The target is the penicillinase repressor from Bacillota, a DNA-binding protein that regulates beta-lactamase expression. The site is a pair of its beta strands, the loop joining them and parts of the neighboring helices.

Target sequence: MKPLNLTKRERQIMNIFWNSDKPLSANDIAVQQQDLSKNTIQAVVRKLKNHDLLKVADIGYSGTVLTRLYSPNVTQEDFLAAELSDQSLLNLITNFIETNKDIDTLNNLEKMITERQGELKK

The binder is a 124-residue nanobody, starting from this sequence: QVQLQESGGGLVQPGSSLRLSCAASGFTFSESWMHWVRQAPGKGPEWVSSIYEDGSLINYATSVKGRFSISRDNPSKTLYLQMNSLRPEDSAVYYCAAWGDDYDTVSLRNFPYRGQGTQVTVSS

Here is the predicted structure of the unmutated complex.
């Protein structure tokens, strides 16, 4: 995935999709985000779709109207990783490990690293 | 130029089956949701079914669920509707439809792209 710089407003909208359990329409965003105009939301959703960050995941039907429902095409984790240099990503991982106080989390990370090292040596 | 051409309609008795086809051109078929819409004489249009780009997600109107099956063949740019257990209520002109990426919402009366339709008549 190529990195894409999103504005604060575009990130706000993309975060709504990442935090949703279900596909959402542009109108669903407008109801939730009263500080954004419908035109702004529609333009942002179109941009996110055209850059493959959103996909049309379903079609809603009501009366004589069909509506596109959107979901993320990439995870938030993958998107954020693509924005960072390898060094910045390593710094974030290092800080997470150094500040994490949950030994079970650290043990799980160790297991994941060991398994990945085994895959690469084969 | 977007073109959609439906075929396969006809006059049949209740309980019969028909398979509709729609030949598409002028757009990237494999990257579009496709739809079937029908319209009976003197009635407004009614959504029938929709299918995702790769065929993995399918929706049906309650009135046809379990009797109709939508499918697509992306290499041949063809959309299908298998209609089983046909009823007189299914009599209508059936349209193949799509809309472009510029629309979040479309009215069934004003689909940006649809064909001329194929007539299905179910009567004893």
């Amino acid at each position: 995935m190529k990195p894409l710089n999103l504005t604060k407003r575009e990130r706000q909208i993309m975060n709504i999709f990442w935090n949703s359990d279900k596909p959402l329409s542009a109108n669903d965003i407008a109801v939730q985000q009263q500080d954004l105009s419908k035109n702004t939301i529609q333009a942002v959703v179109r941009k996110l779709k055209n850059h493959d960050l959103l996909k049309v995941a379903d079609i809603g039907y009501s009366g004589t109207v069909l509506t596109r429902l959107y979901s993320p095409n990439v995870t938030q984790e993958d998107f954020l990783a693509a924005e960072l240099s390898d060094q910045s990503l390593l710094n974030l991982i290092t800080n997470f490990i150094e500040t994490n106080k949950d030994i079970d989390t650290l043990n799980n990370l160790e297991k994941m690293i060991t398994e990945r090292q085994g895959e690469l040596k084969k | 130029q977007v073109q959609l051409q439906e075929s396969g309609g006809g006059l049949v008795q209740p309980g019969s089956s028909l398979r509709l086809s729609c030949a598409a051109s002028g757009f990237t078929f494999s990257e579009s949701w496709m739809h079937w819409v029908r319209q009976a004489p003197g009635k407004g249009p009614e959504w029938v079914s929709s299918i995702y780009e790769d065929g993995s997600l399918i929706n049906y109107a309650t009135s046809v669920k379990g009797r109709f099956s939508i499918s697509r063949d992306n290499p041949s740019k063809t959309l299908y509707l298998q209609m089983n257990s046909l009823r007189p209520e299914d009599s209508a002109v059936y349209y193949c439809a799509a809309w472009g990426d510029d629309y979040d919402t479309v009215s069934l009366r004003n689909f940006p792209y649809r064909g001329q339709g194929t007539q299905v008549t179910v009567s004893s």

Numbering is sequential along each chain, not an antibody scheme. All structures and binding changes here are computed, and none has been checked by experiment.

In the starting model, the nanobody's CDR3 runs along target residues Thr64 to Arg68, pairing backbone to backbone, while CDR1, CDR2 and the framework cover the adjacent strand from Val56 to Tyr61. Each candidate is made from the best design so far, which I'll call the baseline.

The first candidate is D104T in CDR3. Asp104 pairs its backbone with that of target Arg68 and hydrogen bonds to target Tyr70. This variant is expected to bind more tightly than the baseline, and it is carried forward. Thr104 keeps the pairing, rests against target Ala26 and Tyr70, and adds a backbone hydrogen bond to target Thr67, although binder Trp33 and His35 give up some contacts. An uncharged side chain that can pack probably suits this partly nonpolar spot better than a carboxylate.

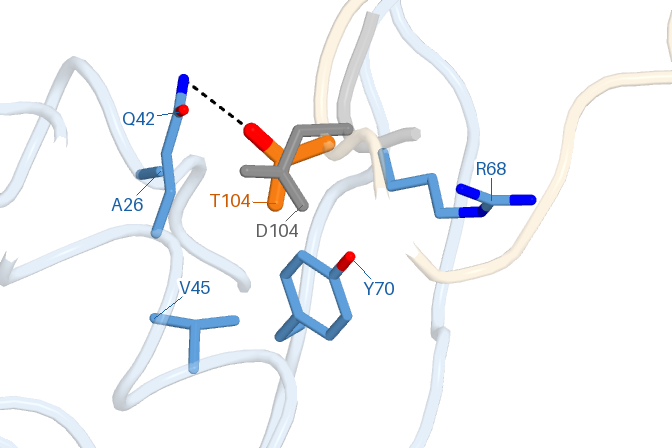
D104T beside target Ala26, Arg68 and Tyr70, with the old side chain in gray, the new one in orange and target residues in blue. These views use one predicted model apiece and draw its polar contacts as dashes; the discussion ignores those that don't recur across predictions.

Next is S50L in CDR2, where Ser50 only grazes target Ile59. According to the prediction, this variant binds far worse than the baseline, so serine stays. No reliable bound structure emerges, which leaves no new contacts to inspect. One possibility is that there is too little room here for leucine.

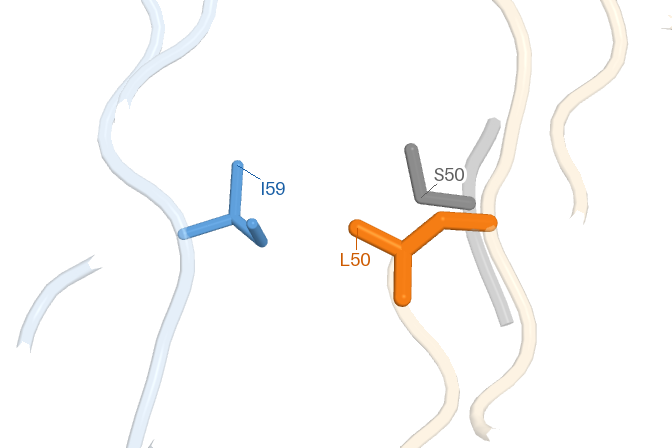
S50L next to target Ile59.

Y103E/T104Q changes two CDR3 neighbors. Both use their backbones to bond to target Arg68, and Thr104 also contacts target Ala26, Thr67 and Tyr70. The change is predicted to be about neutral for binding and is not kept. Both bonds to Arg68 survive, while Gln104 lies against target Gln42, Val45 and Tyr70 and hydrogen bonds to the Gln42 backbone. This may be an even trade of contacts, though the two mutations could also be offsetting each other.

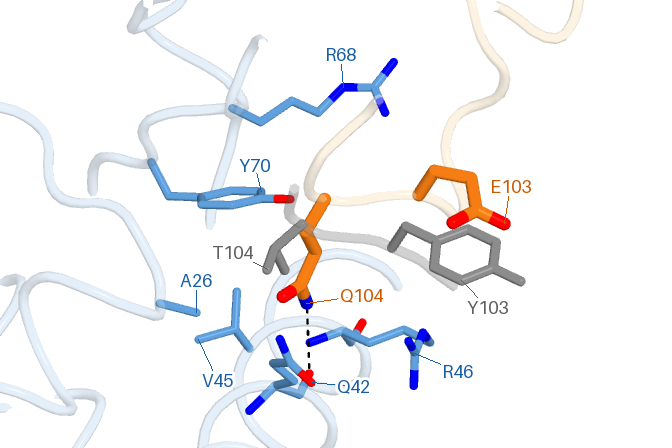
Y103E/T104Q among target Ala26, Gln42, Val45, Arg46, Arg68 and Tyr70.

D101S/V106I is also in CDR3. Asp101 forms a salt bridge with target Arg68, and Val106 pairs its backbone with that of target Leu66. Against the baseline, the computed result is roughly equivalent, so neither mutation is retained. Ser101 only brushes target Arg46 and Arg68, and binder Trp99 loses its backbone bond to Arg68, while Ile106 keeps the pairing and adds packing against Leu66. Either that packing makes up for the losses, or the salt bridge contributes little.

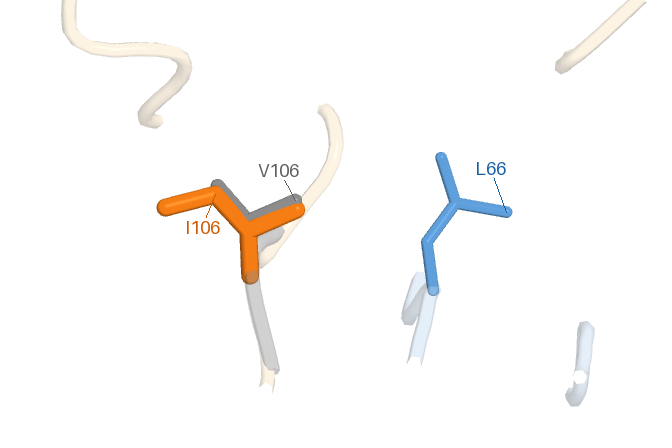
The V106I mutation beside target Leu66.

W99I replaces a CDR3 tryptophan that lies across target Ile59, Leu66 and Arg68 and bonds to Arg68 through its backbone. The variant shows a predicted loss in affinity and is dropped. Ile99 makes only glancing contact with Arg68. Isoleucine is hydrophobic too, but it apparently cannot span the surface that the broad indole ring covers.

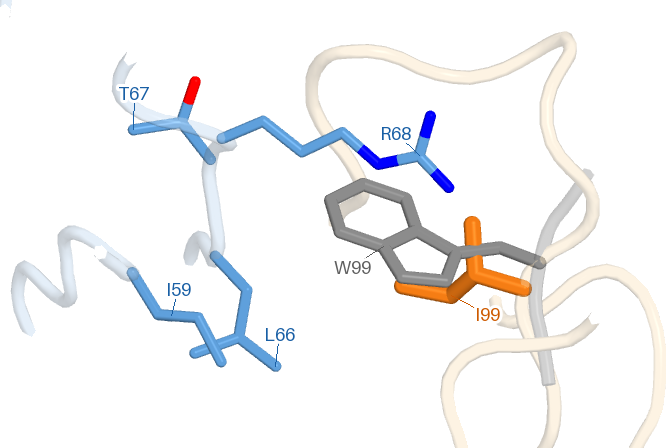
W99I with target Ile59, Leu66, Thr67 and Arg68.

L57Y alters a CDR2 leucine that sits against target Ala57. With this mutation, modelled binding goes down, and leucine stays. Tyr57 hardly meets the alanine, binder Asn59 loses its packing against target Ile59, and binder Thr104 and Thr105 lose contacts with target Thr67. The rigid ring probably fits this small patch less well than leucine does.

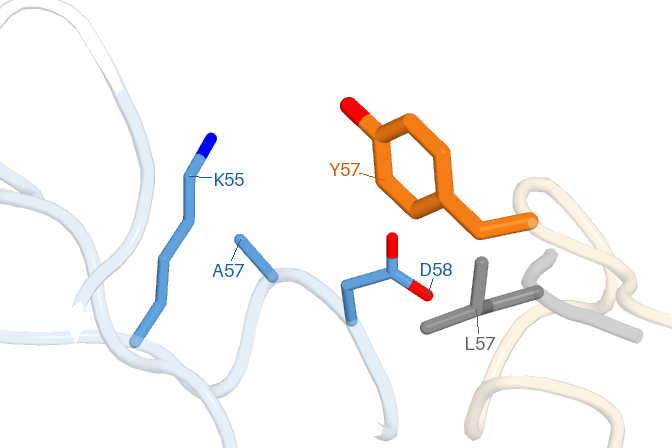
L57Y near target Lys55, Ala57 and Asp58.

L108Y makes the same substitution in CDR3, where Leu108 nestles among target Tyr61, Thr64 and Leu66 and pairs with the Thr64 backbone. This variant is expected to bind less tightly than the baseline and is set aside. Tyr108 keeps the pairing and the packing with Thr64 and Leu66, but touches target Gly63 in place of Tyr61. Leucine's fit against Tyr61 seems to be the more useful contact.

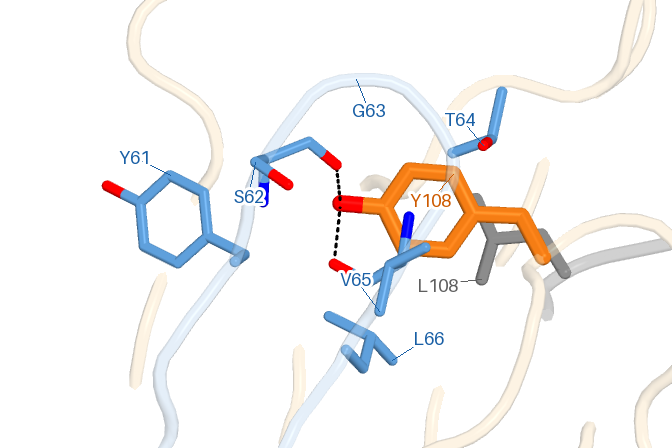
L108Y against the target stretch from Tyr61 to Leu66.

Y103T changes a CDR3 tyrosine whose only steady contact is a backbone hydrogen bond to target Arg68. The prediction has this candidate binding better, and it becomes the baseline, now carrying Y103T/D104T. Thr103 makes the same bond, and elsewhere binder His35 gains packing against target Leu66. The local contacts don't explain the gain, though a beta-branched residue might help CDR3 hold its bound shape.

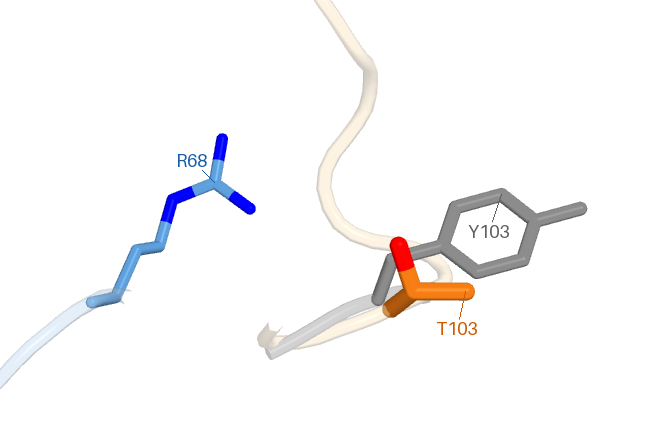
Y103T beside target Arg68.

W99S/F111L replaces two CDR3 aromatics. Trp99 covers target Ile59, Leu66 and Arg68, and Phe111 also leans on Leu66. The change is predicted to hurt binding badly and is discarded. Ser99 scarcely reaches Arg68, Leu111 has no lasting contact with the target, and binder Asp102 loses a backbone bond to target Arg46. Stripping the cover from Leu66 is a likely cause, consistent with W99I, but each mutation's share is unknown.

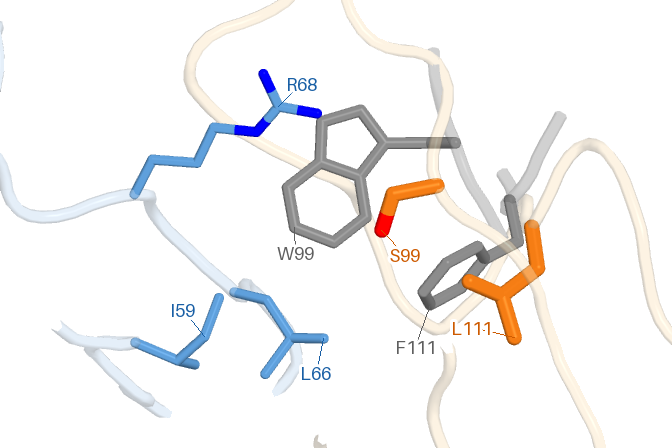
W99S/F111L around target Ile59, Leu66 and Arg68.

W33Y/W99Y exchanges two tryptophans for tyrosines. Trp33 in CDR1 lies over target Val56, Asp58, Ile59 and Arg68, next to the patch covered by Trp99. Compared with the baseline, the computed result is far worse, so both tryptophans remain. The variant has no dependable bound pose from which to read contacts. Aromatic character alone seems insufficient at one or both positions, perhaps because tyrosine offers less surface.

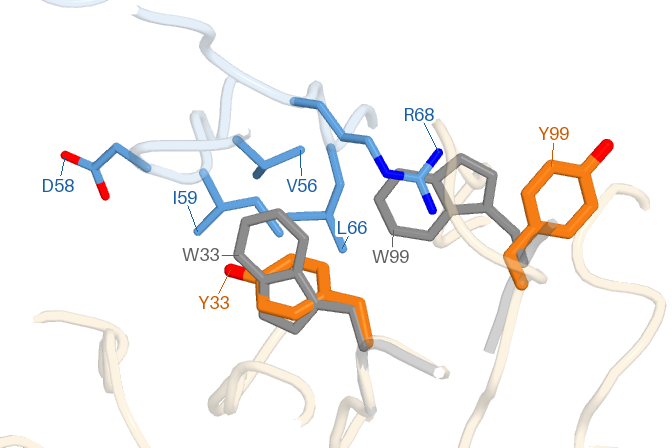
W33Y/W99Y laid onto the baseline's pose, with target Val56, Asp58, Ile59, Leu66 and Arg68.

D101S/R109Y involves Asp101, with its salt bridge to target Arg68, and Arg109, a CDR3 residue with no consistent target contact. This variant gives a predicted gain in affinity, and both mutations join the baseline. Ser101 bonds to Arg68 through its backbone, Tyr109 settles against target Thr64, and binder Asp102 gains a hydrogen bond to target Asn50. Binder Trp99 and Gly100 lose their backbone bonds to Arg68, and Trp99 trades target Ile59 for Thr67. Since D101S was part of a neutral pair earlier, the tyrosine is a tempting explanation, but neither mutation is tested alone.

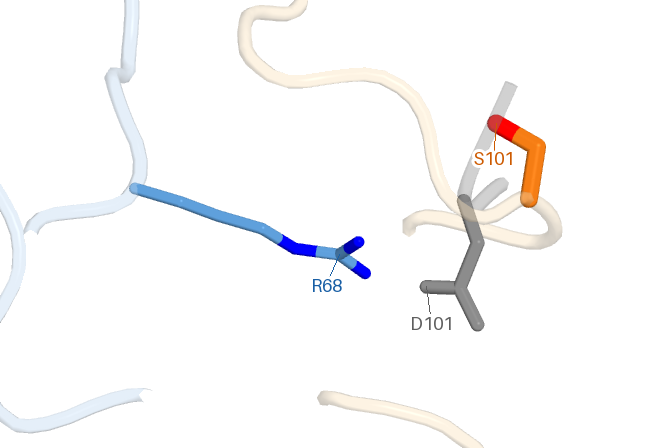
The D101S mutation beside target Arg68.

G100D/V106I changes CDR3 residues Gly100, now without a stable target contact, and Val106, which both pairs with and packs against target Leu66. Modelled binding stays about where it is, and so the baseline is unchanged. Asp100 finds no steady partner, and Ile106 reproduces valine's contacts. The interface looks much the same, which may be why the outcome does too.

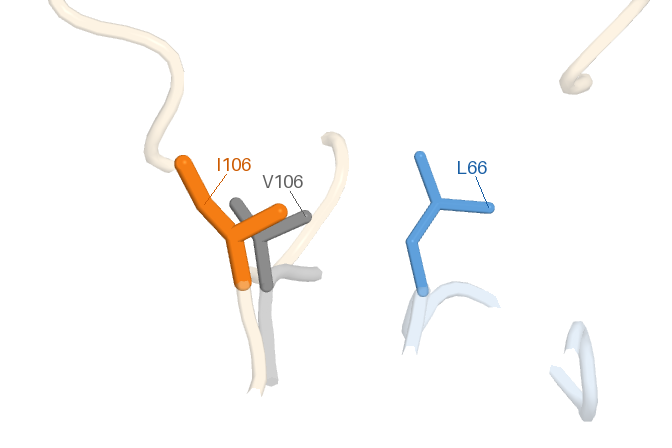
The V106I mutation with target Leu66.

V106R puts a long, charged side chain in place of that same valine on target Leu66. The variant is expected to bind less tightly than the baseline and is not kept. Arg106 preserves the backbone pairing but loses the packing, and the bonds from binder Ser101 to target Arg68 and from binder Asp102 to target Asn50 also go. Given that isoleucine appears in two neutral pairs, this position probably prefers a compact hydrophobic residue.

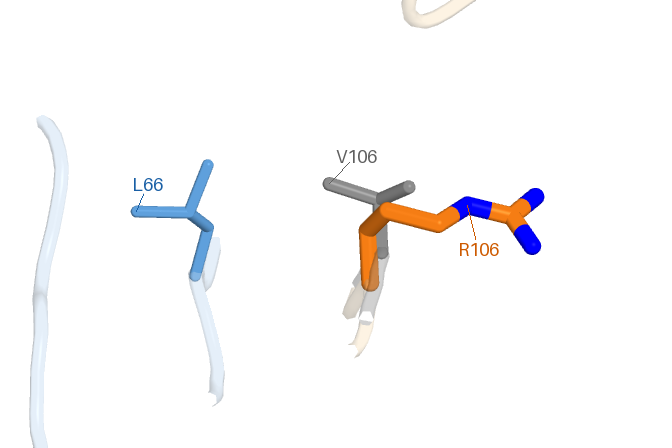
V106R next to target Leu66.

T103D replaces the CDR3 threonine whose backbone bonds to target Arg68. By the prediction, this variant binds worse than the baseline, so threonine stays. Asp103 loses that bond and only skims target Arg46, Arg68 and Tyr70, forming no salt bridge with either arginine. Tyrosine, threonine and even glutamate all keep the bond, so the trouble may be aspartate's effect on backbone shape more than its charge.

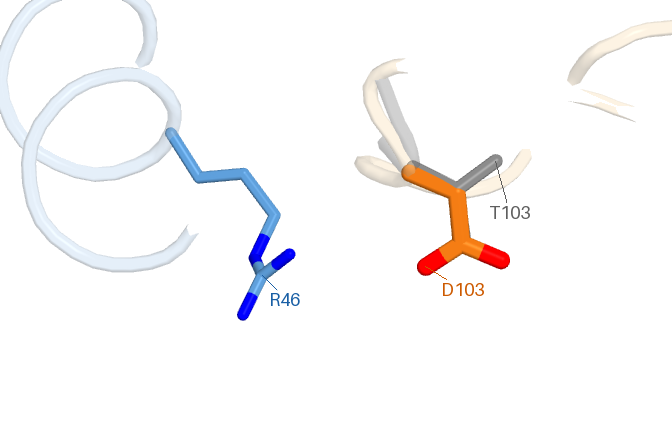
T103D near target Arg46.

G100D on its own changes the CDR3 glycine that has no regular partner on the target. The mutation is predicted to hurt binding, and glycine is retained. Asp100 makes only slight contact with target Arg68. Binder Ser101, Asp102 and Thr104 lose contacts with target Arg68, Asn50 and Ala26 respectively, while binder Thr104 and Thr105 gain hydrogen bonds to target Thr67. Replacing glycine may rearrange the loop, but any such cost depends on context: the same mutation is tolerated alongside V106I, for reasons the contacts don't reveal.

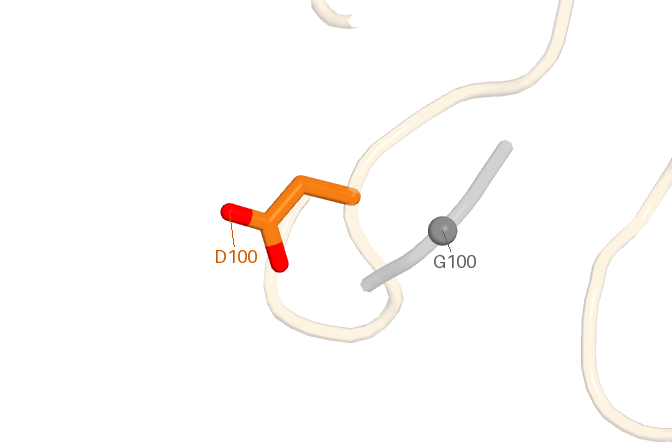
G100D, with no target residue close enough to be drawn.

The best design overall is D101S/Y103T/D104T/R109Y, with all its mutations in CDR3. It is predicted to bind far better than the starting nanobody, and confidence in its modelled interface is moderate.

Final sequence: QVQLQESGGGLVQPGSSLRLSCAASGFTFSESWMHWVRQAPGKGPEWVSSIYEDGSLINYATSVKGRFSISRDNPSKTLYLQMNSLRPEDSAVYYCAAWGSDTTTVSLYNFPYRGQGTQVTVSS

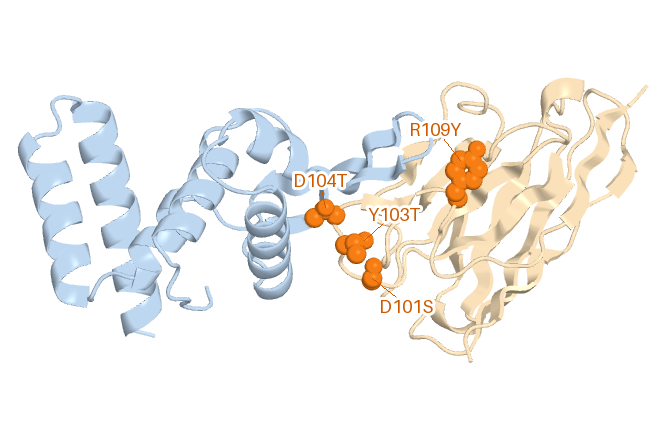
The whole final complex, with the target in pale blue, the binder in pale orange and the side chains that differ from the start as orange spheres.

For this target, the predictions favor a CDR3 that pairs its backbone with target Arg68, Leu66 and Thr64 through binder positions 104, 106 and 108, surrounded by broad hydrophobic cover. Binder Trp33, Trp47, Trp99 and Phe111 supply much of that cover around target Ile59, Leu66 and Arg68, with the most direct evidence for Trp99. Along the paired stretch, they favor an uncharged residue that packs at 104, such as threonine, then valine or isoleucine at 106 and leucine at 108. They also favor threonine at binder position 103, leucine at 57, and Ser101 together with Tyr109, so a salt bridge to target Arg68 appears optional.

On the binder, the predictions argue against shrinking Trp99, alone or together with Trp33 or Phe111, and against leucine at 50, tyrosine at 57 or 108, and arginine at 106. They also disfavor a lone change to aspartate at 100 or 103, however inviting the target's nearby arginines look.